Designing a minibinder for a Flavobacterium META domain

A methionine on one of the target's strands sits at the heart of this site, where a strand and two helices of the starting binder converge. The target is a META domain-containing protein from Flavobacterium, and the binder is a 71-residue minibinder.

Target sequence: MKKLMLALGFGALLIITSCKTTKDASANLSIDYLTATAWELTEINGKAVSTADFGNGAPTATFTAEHKINGKGGCNGYGGAWNLNDEGGMNISEVMSTKMWCENAKGENDYFKALAEVTTAKVEKDKLTLMKGVNAVLVFKPAAAK

Starting binder: GDRRIPTIELPSPDSPRGRRAAQLANDYVFENVFRRGPQDPERLRRVFAYLRRLARRYGADFRYDPDFFSN

Structure prediction before any mutation:
Amino acid sequence: MKKLMLALGFGALLIITSCKTTKDASANLSIDYLTATAWELTEINGKAVSTADFGNGAPTATFTAEHKINGKGGCNGYGGAWNLNDEGGMNISEVMSTKMWCENAKGENDYFKALAEVTTAKVEKDKLTLMKGVNAVLVFKPAAAK
Amino acid sequence: GDRRIPTIELPSPDSPRGRRAAQLANDYVFENVFRRGPQDPERLRRVFAYLRRLARRYGADFRYDPDFFSN
Repeated sequence: MKKLMLALGFGALLIITSCKTTKDASANLSIDYLTATAWELTEINGKAVSTADFGNGAPTATFTAEHKINGKGGCNGYGGAWNLNDEGGMNISEVMSTKMWCENAKGENDYFKALAEVTTAKVEKDKLTLMKGVNAVLVFKPAAAK
Repeated sequence: GDRRIPTIELPSPDSPRGRRAAQLANDYVFENVFRRGPQDPERLRRVFAYLRRLARRYGADFRYDPDFFSN
């Protein structure tokens, strides 16, 4: 005769050693996406980028592993510095640009103003959102390869 | 702080040659200043020498923000 012993369900679940690795891994992935991708602006201050304001093409941003940012704000080039912390805090500083008059580029000053106001970033594989606090001020997509 | 950023002004004279000169200067500054790493005084001197040469060749009047090198 067999007596079936119930396998006691372990009330003690798996003991998960608490490490900080999940937070660090998430931060590293954000930096990888940010720096592996050239970015093209799709929205500024809640409005889609339009050819009326950006007739020479949408603004662009490249973030380098050396913590430099560069791109076009319209027809003028710019450069500066960036930092991104583990909590999504982003600082864009030391911005400089050329100042050349260009037709149909009146959005360029709005772009540079928005860059200076950024305090927070949400970095995704195919979308970059730069925010002033909780308000999205710049939204980017990956630029076409080439 | 003030939202104004330091600039190199590349005015386009009212002529096709002047607009071309401004475009060339814009591209040169992008490739040699904005895409580059840490500030290098010797590189920046070469950039301004190039811009002065463009000004002489094309009759352009380039103006420089004195604080450009300070950042």

That methionine is the target's M96. Each candidate below mutates the baseline, meaning the best design so far, and is compared with it. Mutations always refer to the binder. All structures and outcomes here come from computation, and none is a laboratory measurement.

Candidate 1. Is L10F+P11D predicted to make a better binder? Result: yes, and it becomes the baseline. On the binder's strand, L10 rests against the target's T98 and M100 and forms a backbone hydrogen bond with K99. F10 only grazes K99 and M100, and position 11 stays clear of the target before and after. These thinner contacts do not explain the gain.

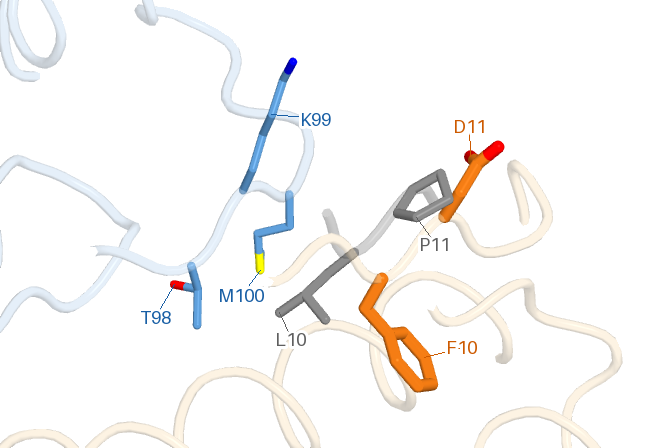
L10F+P11D beside the target's T98, K99 and M100, with old side chains in gray, new ones in orange and target residues in blue. Throughout, dashed lines are the polar contacts of just the one model drawn; the text follows the consensus of the predictions, so the two can differ.

Candidate 2. Does R3N compromise predicted recognition of the target? Result: no, recognition is about the same, and the baseline stays. Neither arginine nor asparagine makes lasting contact from this spot in the binder's N-terminal loop, which probably explains why losing the charge matters little.

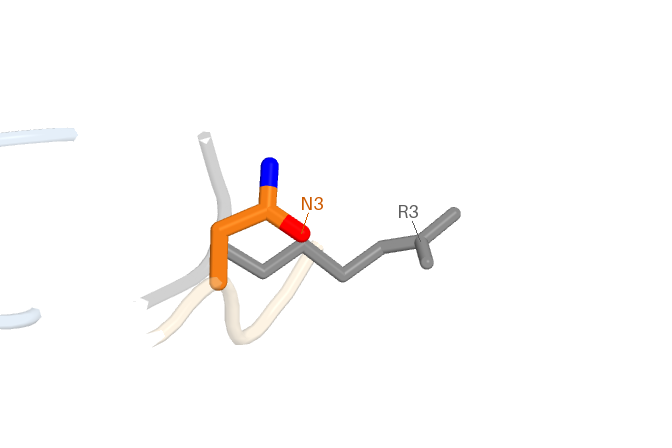
R3N, with no target residue near enough to show.

Candidate 3. Claim: T7A+I8L binds better than the baseline. Agree or disagree? Result: disagree; it is predicted to be about equal and is not kept. T7 lies against the target's K99, whereas A7 just brushes S97 and K99. L8 preserves I8's backbone hydrogen bonds to S97 and K99. Strand pairing uses main-chain atoms, so it can plausibly survive modest side-chain changes.

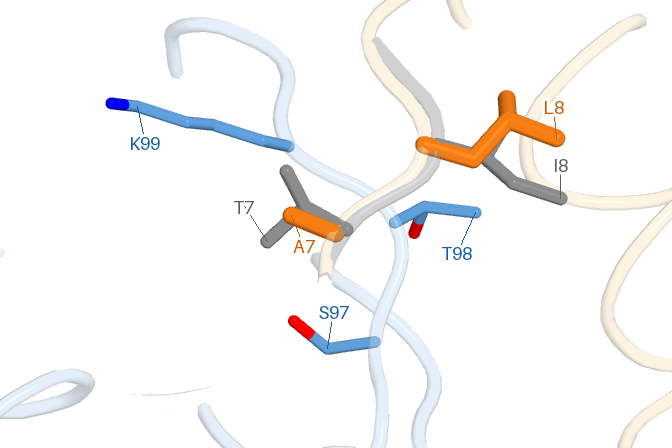
T7A+I8L near the target's S97, T98 and K99.

Candidate 4. Does P6R+F68I reduce the binder's predicted affinity? Result: no, affinity seems to increase, and both mutations join the baseline. P6 on the strand has a backbone hydrogen bond with the target's S97, and R6 adds one with V95. Proline lacks a backbone NH, so replacing it may let the pairing extend. In helix 3, I68 touches M96 as F68 did. Neither mutation is tested alone, so the credit belongs to the pair.

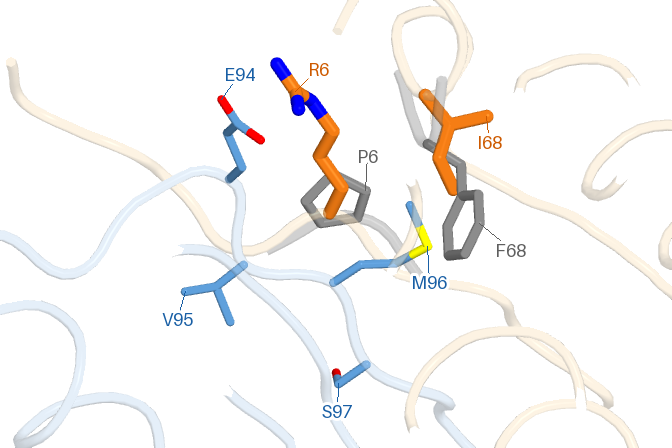
P6R+F68I with the target's E94, V95, M96 and S97.

Candidate 5. Is E9Q+F34I predicted to be the better binder? Result: no, far worse, and it is discarded. Q9 keeps E9's contact with the target's K99. F34, in helix 1, spans G77, Y78, G79, M96, S97 and T98, but I34 reaches only Y78, M96 and S97. The binder's R4 gains a hold on E94, while its I5 and R6 lose V95. Glycines leave an open surface that suits a flat ring, and branched isoleucine may cover it poorly.

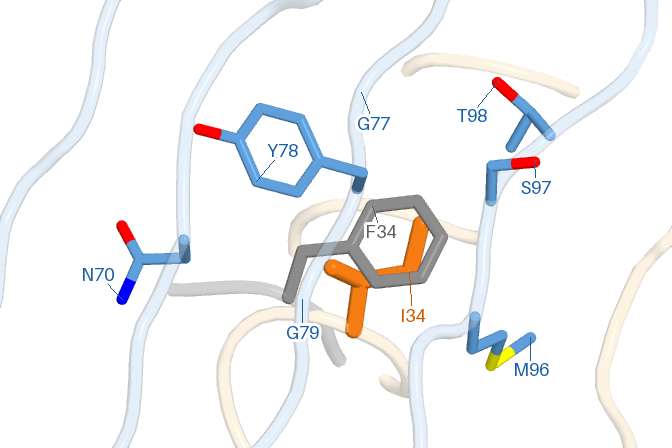
F34I against the target's G77–G79 and M96–T98.

Candidate 6. Does F34Y compromise predicted recognition? Result: yes, severely, so F34 stays. Y34 still lies over the target's G77, Y78, G79, M96 and S97, and its contact with T98 becomes a hydrogen bond to that residue's backbone. The only chemical difference is a hydroxyl group. The contacts show no obvious defect, but crowding or partly burying that polar group may cost more than the new bond returns.

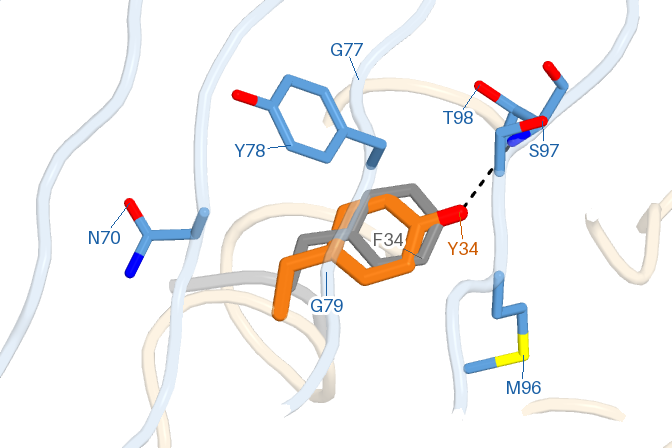
F34Y among the target's G77–G79 and M96–T98.

Candidate 7. Claim: R4W+N71M improves on the baseline. Agree or disagree? Result: disagree; it is predicted to bind worse and is dropped. The binder's loop residue R4 skims the target's V95, while W4 forms a backbone hydrogen bond with it and leans on A116. At the binder's C-terminus, M71 gives up N71's contact with E94. Elsewhere, F10 picks up the target's T98 and D14 its W101. Losing the E94 contact could matter, but the cause is unresolved.

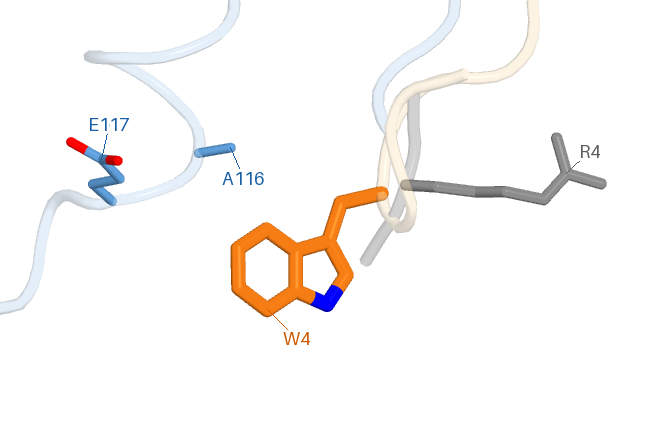
R4W near the target's A116 and E117.

Candidate 8. Does N26W+F34V reduce predicted affinity? Result: yes, sharply, and the baseline stands. In helix 1, N26 hydrogen-bonds to the target's T98 and the backbone of C75, and touches M100. The variant cannot be placed on the target reliably, so its contacts are unknown. Tryptophan is probably too bulky for asparagine's role, and valine too small to cover F34's patch. Either or both could be responsible.

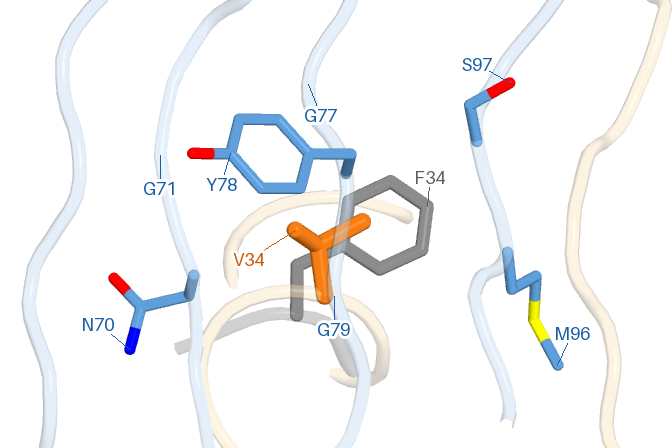
F34V, with the variant laid onto the earlier design's pose, near the target's G77–G79, M96 and S97.

Candidate 9. Is T7D predicted to be the better binder? Result: no, it is comparable and is not carried forward. D7 lies against the target's K99 just as T7 does. An acid beside a lysine looks attractive, but exposed charge pairs often add little. The binder's F10 also loses a backbone hydrogen bond to K99 that the current baseline has, which might offset any benefit.

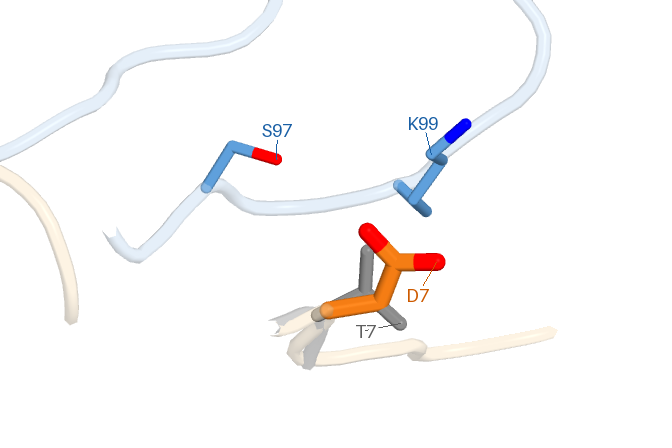
T7D beside the target's S97 and K99.

Candidate 10. Does F69L compromise predicted recognition? Result: no, recognition improves, and L69 enters the baseline. Neither side chain at this helix 3 position keeps contact with the target, so the interface offers no direct explanation. Leucine might help the helix settle and present neighboring I68 to the target's M96, though that is speculation.

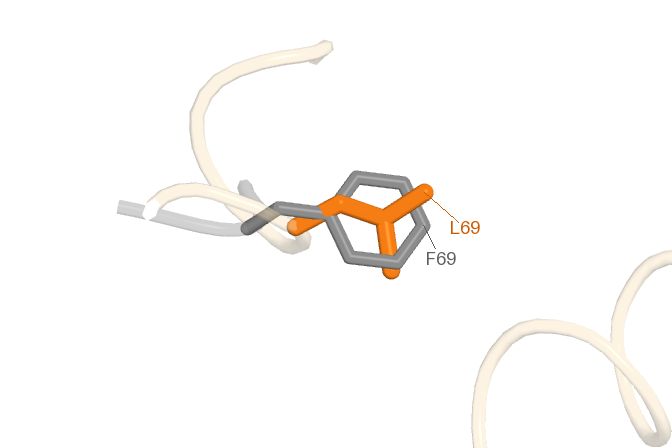
F69L, with no target residue within drawing range.

Candidate 11. Claim: R4M+R6N is a better binder than the baseline. Agree or disagree? Result: disagree; predicted binding is worse, and both arginines stay. M4 trades R4's faint touch on the target's V95 for contact with A116. N6 retains the backbone hydrogen bonds to V95 and S97, so the contacts leave the decline unexplained. The pair removes positive charge near the target's acidic E94, which may contribute.

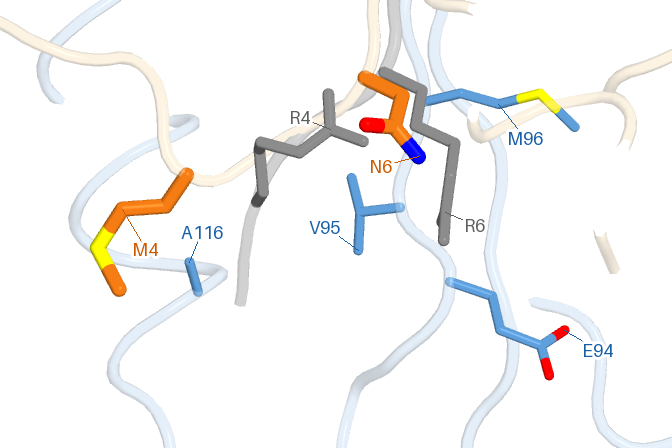
R4M+R6N around the target's E94, V95, M96 and A116.

Candidate 12. Does R3N+P38T+Q39T reduce predicted affinity? Result: no, affinity seems to rise, and all three mutations are adopted. Each sits in a binder loop at the fringe of the interface. R3 grazes the target's A116, and N3 also brushes N91 and I92. Position 38 shifts its light contact from K68 to M96, position 39 does the reverse, and I5 loses M96. Such small changes do not account for the gain, and R3N alone made no clear difference on an earlier baseline.

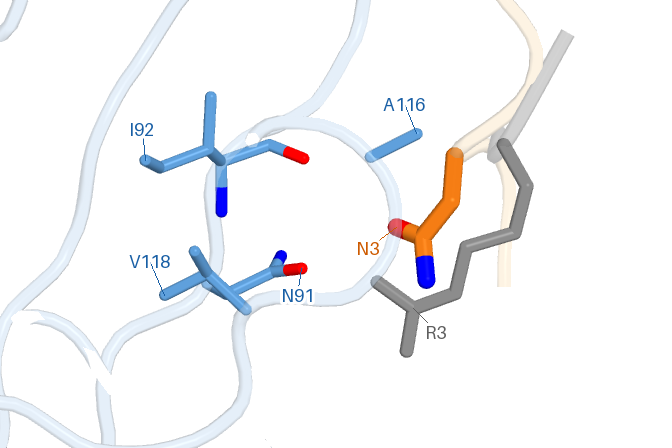
R3N near the target's N91, I92, A116 and V118.

Candidate 13. Is E9F+F34N predicted to bind better? Result: no, much worse, and it is set aside. F9 keeps the contact with the target's K99. N34 touches Y78 and G79 and hydrogen-bonds to the M96 backbone, but loses G77, S97 and T98. The binder's R6 and I8 move against M96 as I68 leaves it. A small polar amide seems a poor substitute for the ring, although E9F may share the blame.

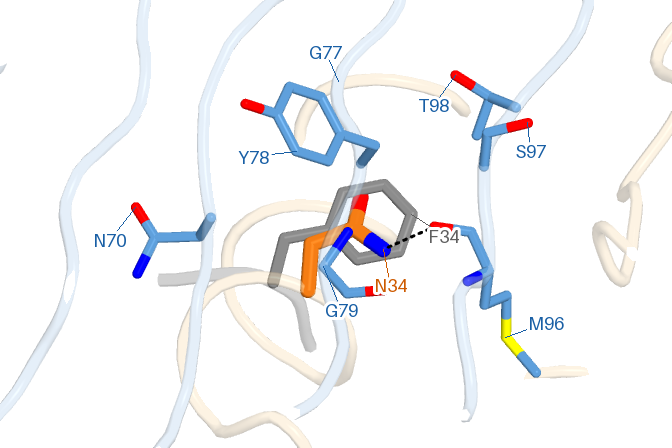
F34N facing the target's G77–G79 and M96–T98.

Candidate 14. Does N3R+D65H compromise predicted recognition? Result: yes, and the baseline is unchanged. Back in the N-terminal loop, arginine grazes only the target's A116, giving up N91 and I92. Loop position 65 stays off the target with either side chain. The binder's T7 loses K99 and I68 loses M96, while R6 and I8 gain M96. This suggests an indirect shift in the fit, which cannot be pinned on one mutation.

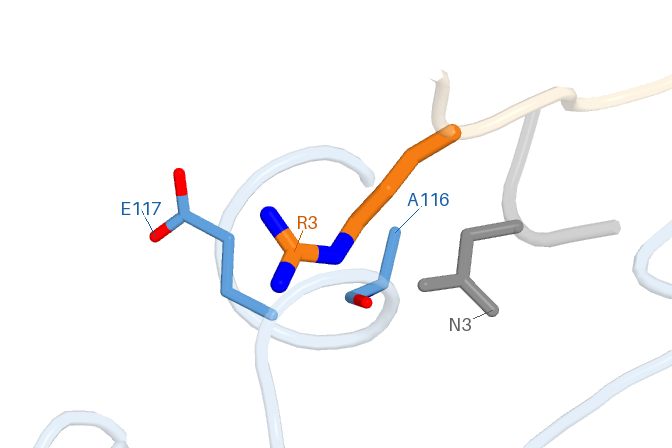
N3R by the target's A116 and E117, with the old binder laid onto the new pose.

Candidate 15. Claim: A22V+F34I outperforms the baseline. Agree or disagree? Result: disagree; it is predicted to bind far worse and is rejected. In helix 1, V22 presses on the target's M100, which A22 only skims, and Q23 joins it. I34 again misses G77, G79 and T98. The binder's N26 also loses M100 and its hydrogen bonds to C75 and T98. The helix appears to be reseated, and a second large drop with F34I casts suspicion on that mutation.

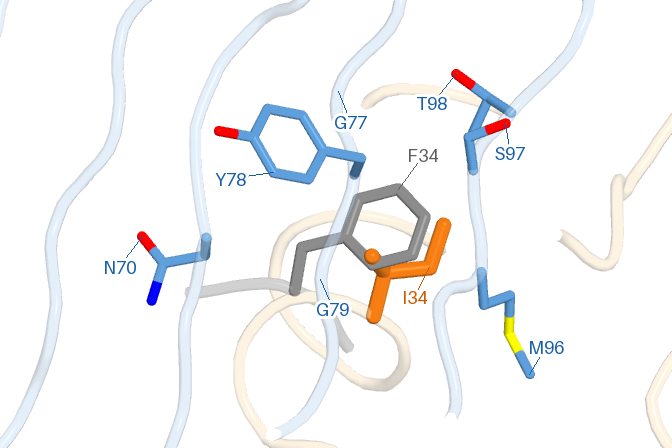
F34I next to the target's G77–G79 and M96–T98.

Candidate 16. Does N3R+R6L+S15T reduce predicted affinity? Result: no, affinity seems steady, and the baseline is retained. R3 again brushes only the target's A116, loop position 15 stays out of contact, and I5 regains M96. L6 makes the same backbone hydrogen bonds to V95 and S97 as R6. Position 6 therefore seems not to require a positive charge, and N3R is not always accompanied by a loss.

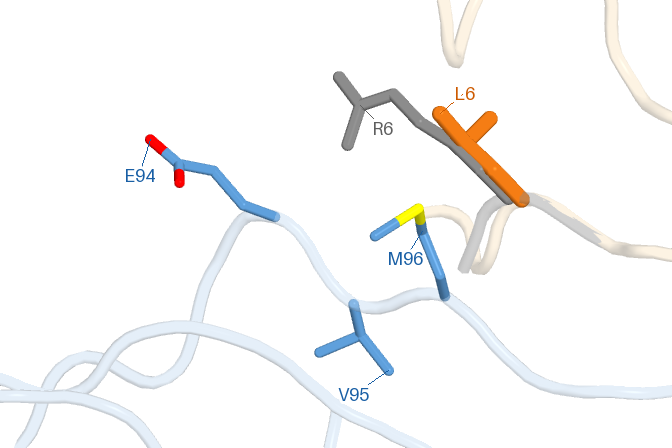
R6L alongside the target's E94, V95 and M96.

Candidate 17. Is I8Y+T39D predicted to be the better binder? Result: no, far worse, so neither mutation is kept. Y8 preserves the strand's backbone hydrogen bonds to the target's S97 and K99 and adds contact with M96 and T98. In the loop, D39 grazes K68 as T39 did. The contacts do not explain so large a drop. Tyrosine may crowd a space that accepts isoleucine or leucine, but T39D could also be at fault.

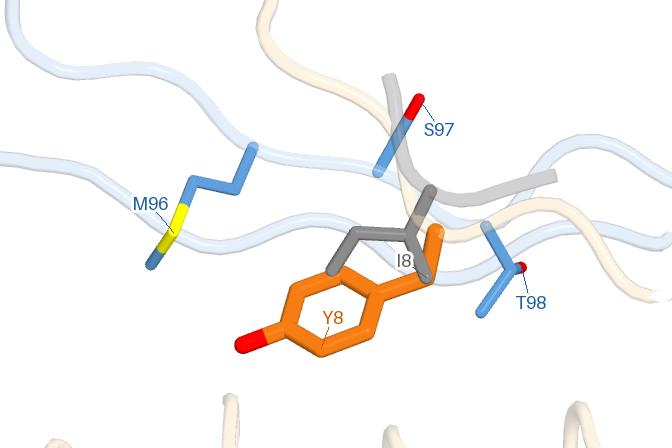
I8Y with the target's M96, S97 and T98.

Candidate 18. Does I5V+R6K+I68L compromise predicted recognition? Result: no, it is essentially unaffected, and the baseline stays. In the binder's loop, V5 keeps I5's contacts with the target's V95 and F112 and adds M96. K6 maintains the backbone bonds to V95 and S97, L68 still meets M96, and N3 gains a hydrogen bond to the I92 backbone. Each swap is conservative, which likely explains the even outcome.

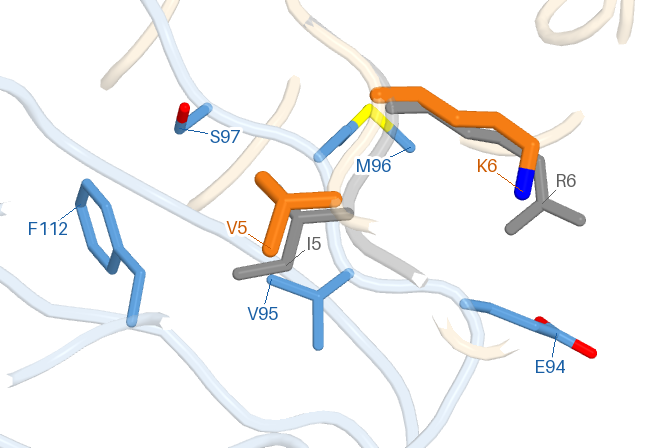
I5V+R6K near the target's E94–S97 and F112.

The best design overall is candidate 12, which carries R3N+P6R+L10F+P11D+P38T+Q39T+F68I+F69L. It is predicted to bind far better than the starting design, and its interface is modelled with confidence.

Final binder: GDNRIRTIEFDSPDSPRGRRAAQLANDYVFENVFRRGTTDPERLRRVFAYLRRLARRYGADFRYDPDILSN

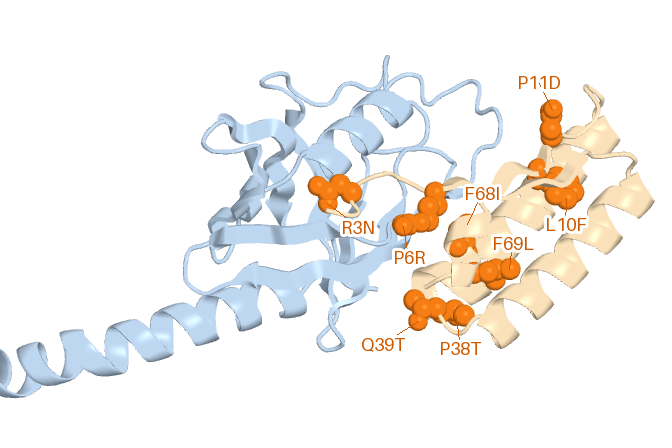
The final complex, with the target in pale blue, the binder in pale orange and side chains that differ from the start as orange spheres.

So what does this target want? Above all, the predictions favor phenylalanine at binder position 34, covering the target's G77–G79 and M96–T98. Tyrosine alone is strongly disfavored there, and every candidate with isoleucine, valine or asparagine at that position also fares far worse. Along the same helix, the favored design keeps polar N26 bonded to the target's C75 backbone and T98, V29 against T98, and aromatic F30 over G71, K72 and G77. None of those three is tested in isolation.

The predictions also favor a binder strand paired with the target's V95, S97 and K99 through the backbone. Arginine, lysine and leucine all appear workable at position 6, as do isoleucine and leucine at 8, while position 7 accepts threonine, alanine or aspartate. Hydrophobic side chains complete the interface: isoleucine or valine at 5 against V95 and F112, phenylalanine at 10 against M100, and isoleucine or leucine at 68 against M96. Leucine is preferred to phenylalanine at 69, despite making no lasting contact.

Besides replacing F34, be wary of tryptophan at 26, tyrosine at 8 and large hydrophobic replacements for R4, though each loses only in combination with another mutation. Extra contacts are an unreliable guide here, since several candidates gain them and are still predicted to bind worse.